Minibinder variants against a polymerase beta nucleotidyltransferase domain

The target is a polymerase beta nucleotidyltransferase domain-containing protein from Euryarchaeota.

Target sequence: MRPRDVSPEEKQHLRALLTTRLEEREEILFAYVYGSFLQGPFRDIDIAVSLVHGSPGLTDPLRYELALAQELEEAIGVPVDVRVLSAAPLSFAFTVLRTGEILLSRDERVRCEFACKILTEYHDFSYYRERYRREALGLLR

Starting binder sequence: MSERDKRQVREISARLRALIREIRGLKEGGASDEAVNAVVEQIYDIIKDLNAIGKKEVRKLAKEFYRTMMAILAL

The two are predicted to dock like this:
């Protein structure tokens, strides 16, 4: 499939359609768009969502991701990829927070708390990884 | 994508196509919801294996298998 190269106005229209559909899903606390959609030509629109505690999508993220991606594609006419943030690796969540843009925030306090948690955990992980590498290379001996 | 990954994708895809043929036969034959759902769960487990390879093009293929399954279930 060839990448789509659309105007900024069409991208804003697609964002609005996505936001409207995501807002209809009460289990979605917040959502980001990320990836090539924000950068230039794109083949699909990458979406990351956070779900209310107890949602079926937290028990079986893949089923939720596949079902929502299909619904969104049918609604907007563009392929969509969906990832559940809380089921994703720390490095992925950090990348979405660093490079993505908010589509929806139903509870901004919860989104900010999530972002702070991920940034803190990623910083702590990076520190221990760098110290381990230095010890392995004999730099701390 | 490595040759090992390509072979794994081919093998998993062949398993998925076989199960999709099975679920189509069950639907066309008027099988019970329980029989159909048992195959659906097997397809889902194998789609999880495909998705675990972790490449974007493989994830796109997993979405295509899912879409095909859902279209058959709607018959």
């Amino acid at each position: 499939m060839r990448p789509r190269d659309v105007s900024p106005e069409e991208k804003q229209h697609l964002r609005a359609l996505l936001t409207t559909r995501l807002e209809e899903r009460e289990e979605i606390l917040f959502a980001y768009v990320y990836g090539s959609f924000l950068q230039g030509p794109f083949r699909d629109i990458d979406i990351a969502v956070s779900l209310v505690h107890g949602s079926p999508g937290l028990t079986d993220p893949l089923r939720y991701e596949l079902a929502l991606a299909q619904e969104l594609e049918e609604a907007i006419g563009v392929p969509v990829d969906v990832r559940v943030l809380s089921a994703a690796p720390l490095s992925f969540a950090f990348t979405v927070l660093r490079t993505g843009e908010i589509l929806l925030s139903r509870d901004e306090r919860v989104r900010c708390e999530f972002a702070c948690k991920i940034l803190t955990e990623y910083h702590d992980f990076s520190y221990y990884r760098e110290r381990y590498r230095r010890e392995a290379l004999g730099l701390l001996r | 994508m490595s040759e090992r990954d390509k072979r794994q994708v081919r093998e998993i895809s062949a398993r998925l196509r076989a199960l999709i043929r099975e679920i189509r036969g069950l639907k066309e034959g008027g099988a019970s919801d329980e029989a159909v759902n048992a195959v659906v769960e097997q397809i889902y487990d194998i789609i999880k294996d495909l998705n675990a390879i972790g490449k974007k093009e493989v994830r796109k293929l997993a979405k295509e298998f899912y879409r095909t399954m859902m279209a058959i279930l709607a018959l």

All structures and binding outcomes here are computed predictions, not laboratory measurements.

Q: How would you describe the impact of the binder mutations R59K and R67Q on binding?

A: Strongly negative, by prediction. In the starting binder, R59 on helix 3 forms salt bridges with target E65 and D81 and hydrogen bonds to the backbone of target V82, while binder R67 pairs with target E73. The variant cannot be placed reliably, so the loss of these contacts is only a plausible cause. The starting design remains the current lead.

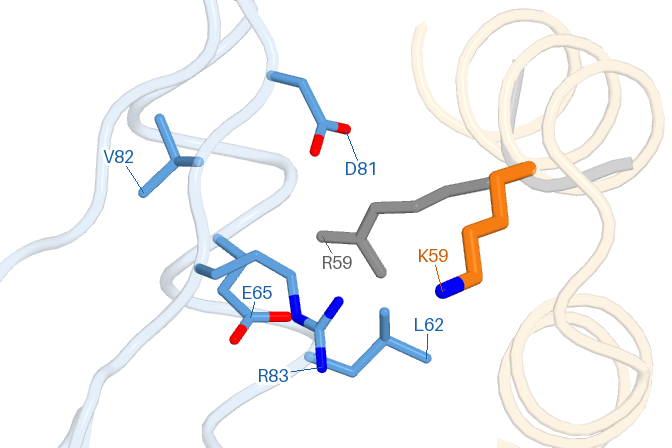
R59K overlaid on the earlier pose near target E65, D81 and V82, with the old side chain gray, the new one orange and target residues blue. The close-ups each come from a single predicted structure, whose polar contacts are dashed; the text goes by what most predictions agree on, which may be fewer bonds.

Q: Do E41Q and R59P make a better or a worse binder?

A: A far worse one in the prediction, with no trustworthy bound arrangement. E41Q removes the charge that pairs with target R63. Proline at binder position 59 cannot reproduce arginine's salt bridges and may also distort helix 3.

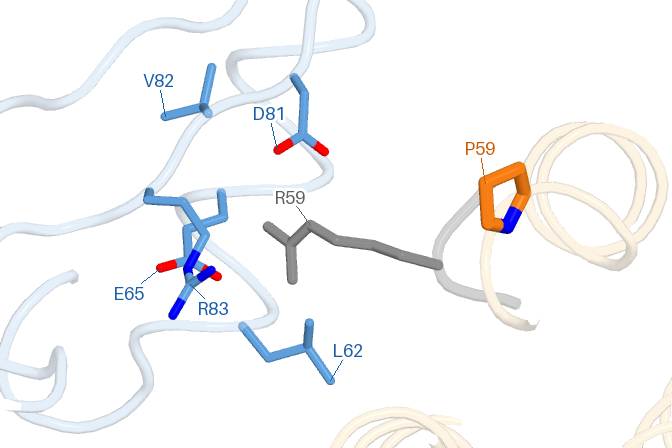
R59P overlaid on the earlier pose near target E65, D81 and V82.

Q: Do K48R and K63R bring about stronger binding than that of the current lead?

A: Yes, much stronger binding is predicted. On binder helix 2, K48 only grazes target D60 and L62, whereas R48 forms a salt bridge with the first and rests against the second. Binder R63 keeps the lysine's salt bridges to target D44 and D81 and its hydrogen bond to the V80 backbone, but lies against target V80 and D81 instead of L66. Arginine's longer reach and broad charged tip may suit these acidic sites, though neither mutation is tested alone. Both are carried forward.

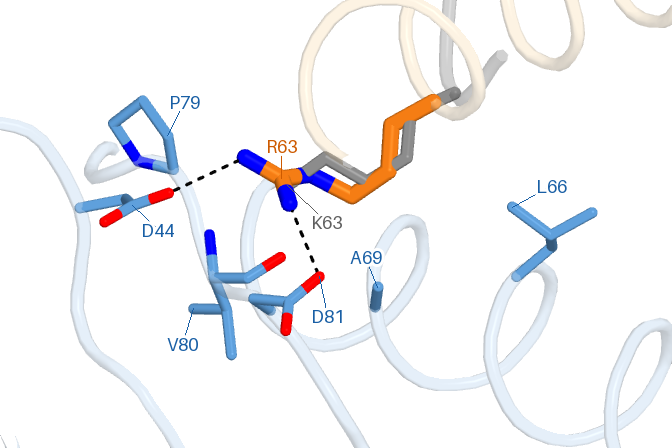
K63R beside target D44, L66, V80 and D81.

Q: Is binding gained or reduced with E41S and R63F?

A: Predicted binding is sharply reduced, and the binder's placement becomes uncertain. Serine cannot form a salt bridge with target R63, and phenylalanine offers no charge to target D44 and D81 and no hydrogen bond to V80.

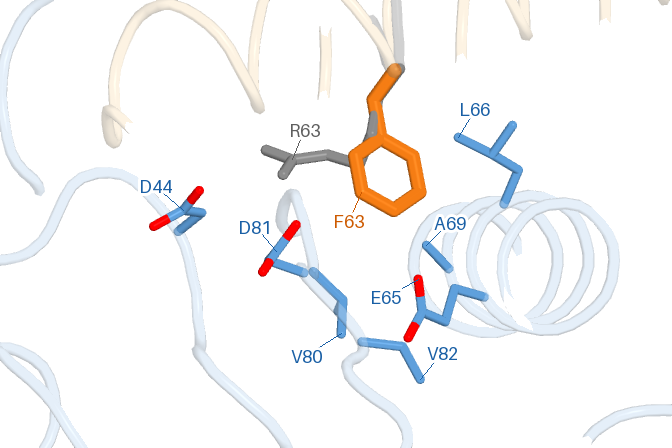
Binder R63F overlaid on the earlier pose near target D44, V80 and D81.

Q: How do E41W and A62L affect the thermodynamic favourability of binding?

A: It is predicted to be essentially unaffected, so the current lead stays. Binder W41 gives up the salt bridge with target R63 and finds no lasting partner. The leucine at binder position 62, like the alanine before it, only brushes the target. The E41 salt bridge therefore seems dispensable, unless the leucine masks its loss.

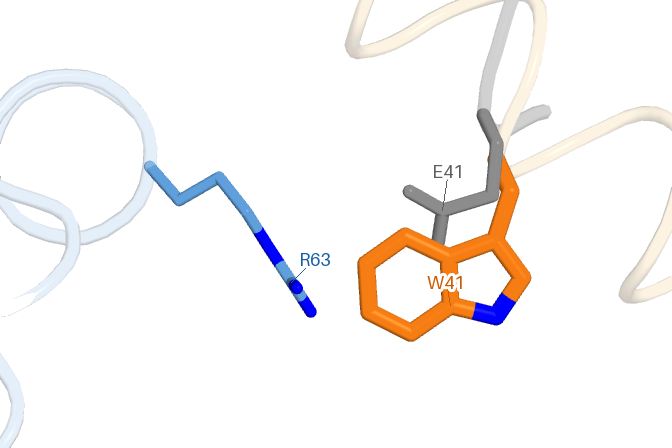
E41W shown with target R63.

Q: What impact do K60R and R67K have on binding?

A: Positive, the prediction suggests. Binder position 60 trades a contact with target M1 for a salt bridge with target D44, and lies against target R43 despite their like charges. Binder K67 keeps the salt bridge to target E73 and adds contact with Q70. Either gain could account for the result, and both mutations join the current lead.

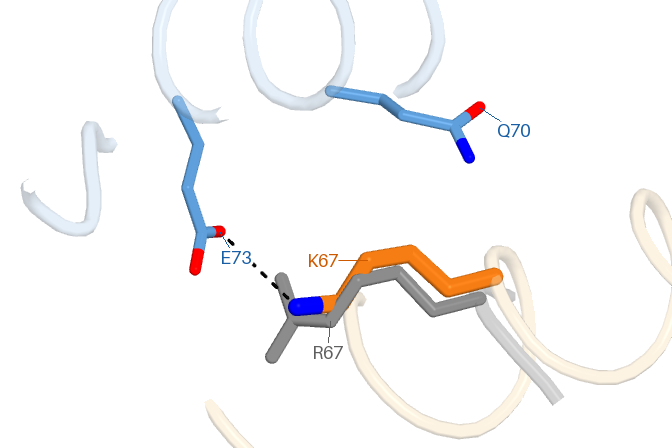
R67K beside target Q70 and E73.

Q: Is the binder better or worse with I47Y and R63M?

A: Worse, as modelled. Binder position 47 moves its contact from target L62 to L66. Binder M63 settles against target L66, A69 and Q70, but loses the salt bridges to target D44 and D81 and the hydrogen bond to V80. Nonpolar contact appears to be a poor exchange for that network.

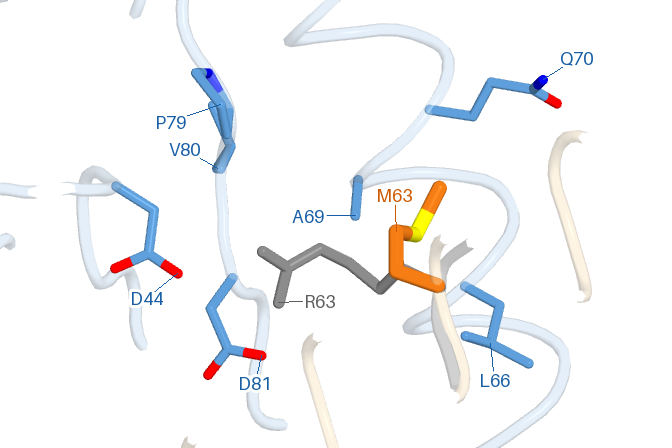
Binder R63M among target D44, L66, A69, Q70 and D81.

Q: Do Y44F and R48Y give stronger binding than the current lead?

A: No, predicted binding weakens. Binder F44 rests on target R63 just as the tyrosine does. Binder Y48 still touches target L62 but lacks the salt bridge to target D60, which makes position 48 the likelier source of the loss.

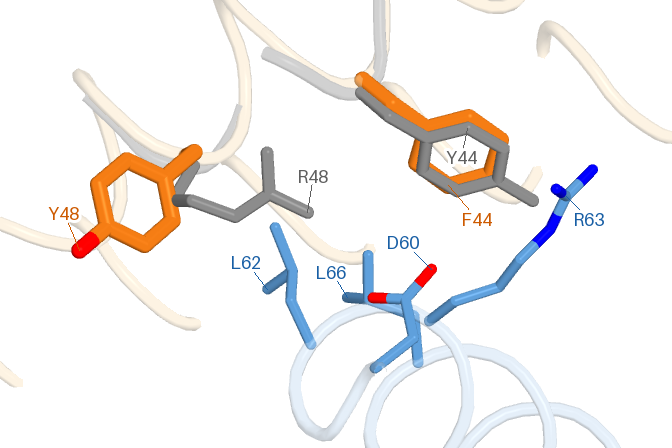
R48Y and Y44F near target D60, L62 and R63.

Q: With Y44E and R59K, is binding gained or reduced?

A: Greatly reduced in the prediction. Binder E44 forms a salt bridge with target R63, but binder E41 loses its own to the same residue. Binder K59 still pairs with target D81 while letting go of E65 and the V82 backbone. Both variants containing R59K fare badly, suggesting that this site needs arginine's several hydrogen bond donors as well as its charge.

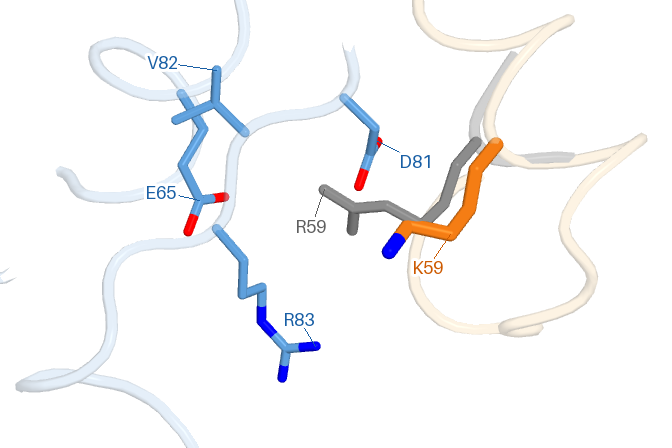
R59K beside target E65, D81, V82 and R83.

Q: How is the thermodynamic favourability of binding affected by Y44M and I47F?

A: It is expected to stay about level, and neither mutation is kept. Binder M44 preserves the contact with target R63, while binder F47 meets target L66 where isoleucine meets L62. A few contacts appear elsewhere, including binder M70 against target Q70, without evident benefit.

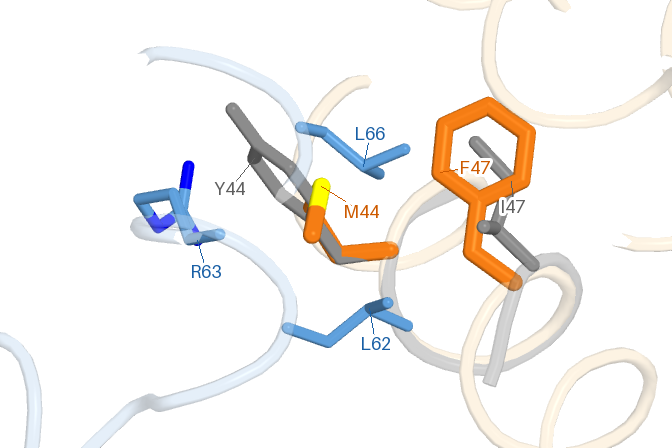
Y44M and I47F near target L62, R63 and L66.

Q: How would you describe the effect of K56E and R59Y on binding?

A: Very negative, most likely, as the prediction yields no dependable complex. Binder K56 pairs with target D46 in the current lead, so glutamate there would probably be repelled. Tyrosine at binder position 59 also removes the positive charge facing target E65 and D81.

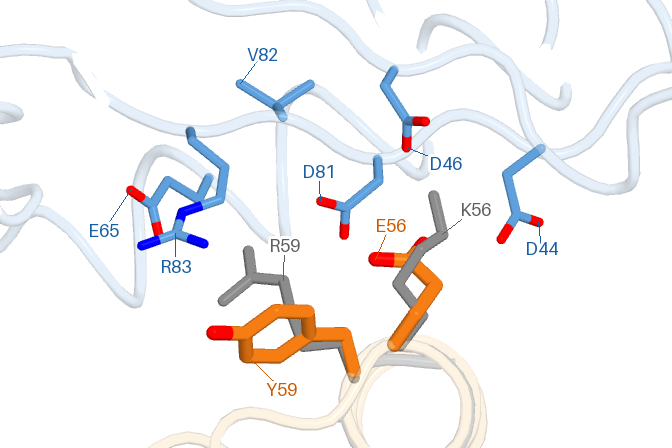
R59Y and K56E overlaid on the earlier pose near target D46, E65 and D81.

Q: Do E41V and R63Y turn this into a better or a worse binder?

A: A much worse one, by prediction. The binder shifts on the target, and its V41 has no stable partner. Binder Y63 leans on target L66 in place of the polar links to target D44, V80 and D81. Since the E41W variant tolerates losing the glutamate, R63Y is the more probable cause.

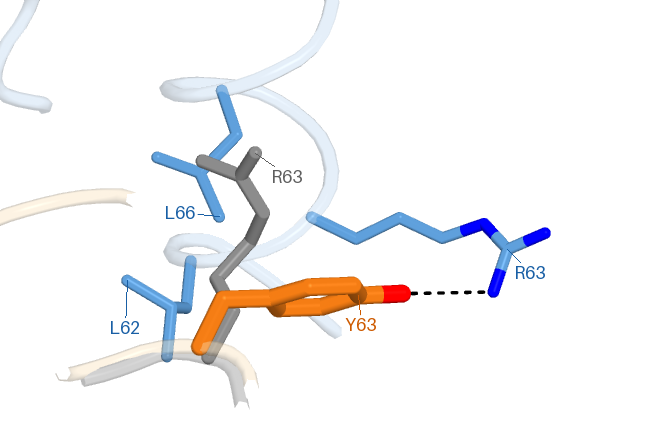
Binder R63Y near target L62, R63 and L66, with the old binder overlaid on the new pose.

Q: Do Y44F and D49E strengthen binding relative to the current lead?

A: No, predicted binding roughly matches it, and the current lead stands. Binder F44 keeps contact with target R63 and also reaches L66, while neither acid at binder position 49 engages the target steadily. The tyrosine hydroxyl seems unnecessary, which points again to R48Y as the trouble in the earlier Y44F variant.

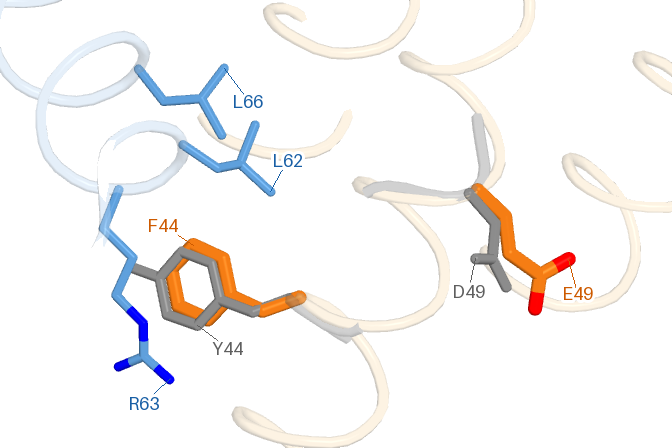
Y44F and D49E shown with target L62, R63 and L66.

Q: Is binding gained or reduced with E41R and Y66T?

A: Heavily reduced, as computed. The ring of binder Y66 covers L66, A67 and Q70 on a target helix, and the small threonine reaches only the first of them. Binder R41 loses the salt bridge with target R63 and may be repelled by it, so both mutations could contribute.

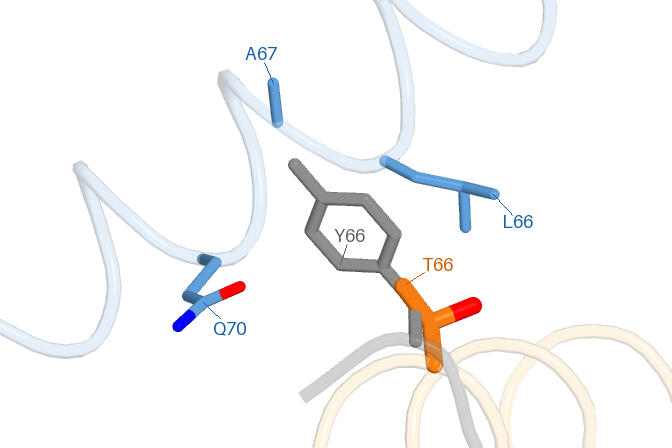
Y66T against target L66, A67 and Q70.

Q: What happens to the thermodynamic favourability of binding with R60I and Y66L?

A: It is predicted to fall steeply, leaving no credible docked position. Isoleucine cannot keep the salt bridge to target D44, and leucine probably covers less of the target helix than tyrosine. Both replacements of binder Y66 accompany large losses, though each comes with another mutation.

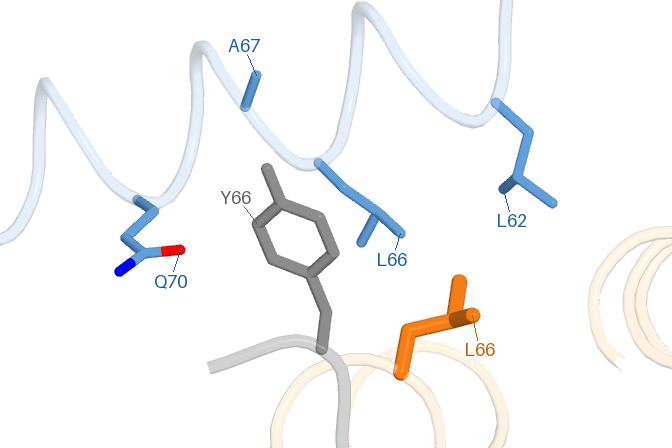
Y66L shown with target L66, A67 and Q70.

Q: Would you judge the binder better or worse with I47F and A62I?

A: Better, according to the prediction. Binder position 47 switches from target L62 to L66, and binder I62 presses on that same leucine, which alanine hardly reaches. Binder N51 picks up contact with target L62. The earlier variants containing I47F or A62L are neutral, so the gain may reflect isoleucine's shape or the two new side chains enclosing target L66 together. Both mutations are carried forward.

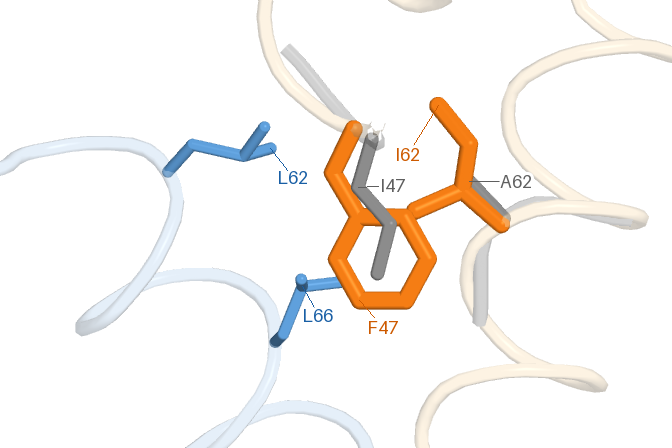
I47F and A62I beside target L62 and L66.

Q: Do K56Y and R59L bring about stronger binding than that of the current lead?

A: No, far weaker binding is expected. Binder K56 forms salt bridges with target D44 and D46, whereas tyrosine merely skims D44. Binder L59 retains none of the arginine's contacts, and neighbouring R60 also loses its salt bridge to target D44. Uncharged side chains appear to leave this acidic patch short of partners.

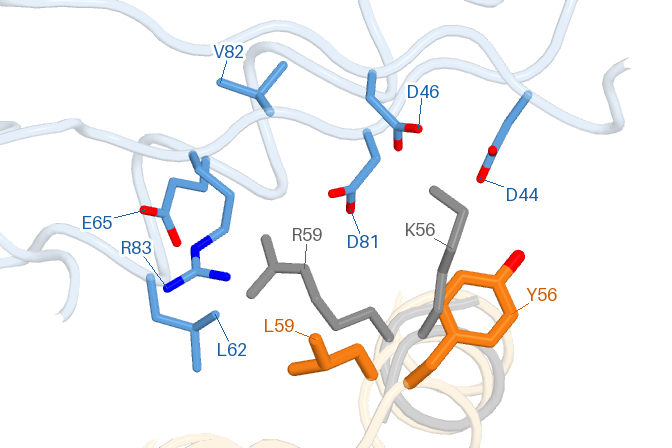
R59L and K56Y near target D44, D46, E65 and D81.

Q: How do R60N and K67N affect the thermodynamic favourability of binding?

A: It goes down in the prediction. Binder N60 scarcely reaches target D44, and binder N67 hydrogen bonds to target Q70 but gives up the salt bridge with E73. Short, neutral asparagine seems a poor substitute for a long basic side chain at one or both positions.

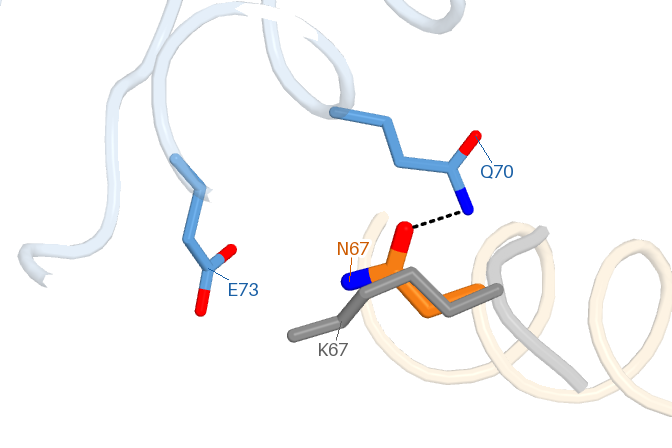
K67N beside target Q70 and E73.

The best design overall carries I47F, K48R, K60R, A62I, K63R and R67K. It is predicted to bind far better than the starting design, with a confidently modelled interface.

Final binder sequence: MSERDKRQVREISARLRALIREIRGLKEGGASDEAVNAVVEQIYDIFRDLNAIGKKEVRRLIREFYKTMMAILAL

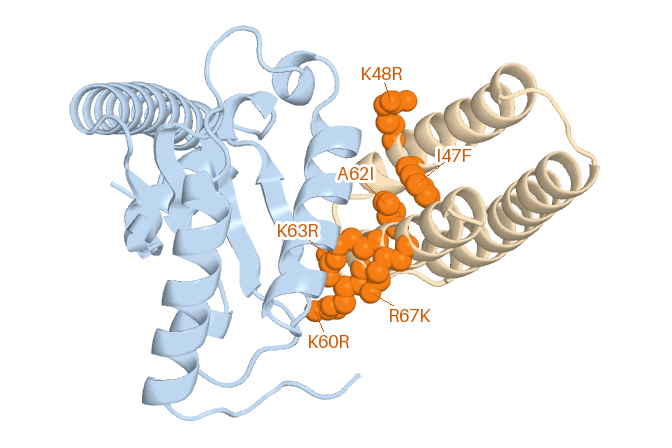
The whole final complex, with the target pale blue, the binder pale orange and the side chains that differ from the start as orange spheres.

The predictions favor a binder whose helix 3 presents long, positively charged side chains to the target's acidic residues. Arginines at binder positions 59 and 63 appear central, together pairing with target D44, E65 and D81 and hydrogen bonding to the strand backbone at V80 and V82. Around them, binder K56, R60 and K67 serve target D44, D46 and E73, while R48 on binder helix 2 reaches target D60.

They also favor nonpolar cover over target L66, supplied by aromatic rings at binder positions 47 and 66 and isoleucine at 62. Binder position 44 accepts tyrosine, phenylalanine or methionine against target R63, and the salt bridge from binder E41 looks optional. Because the mutations come in pairs, these assignments are inferences. On that basis, avoid replacing binder R59 or R63, even with lysine, swapping Y66 for a smaller side chain, or removing the positive charges at binder positions 48, 56, 60 and 67.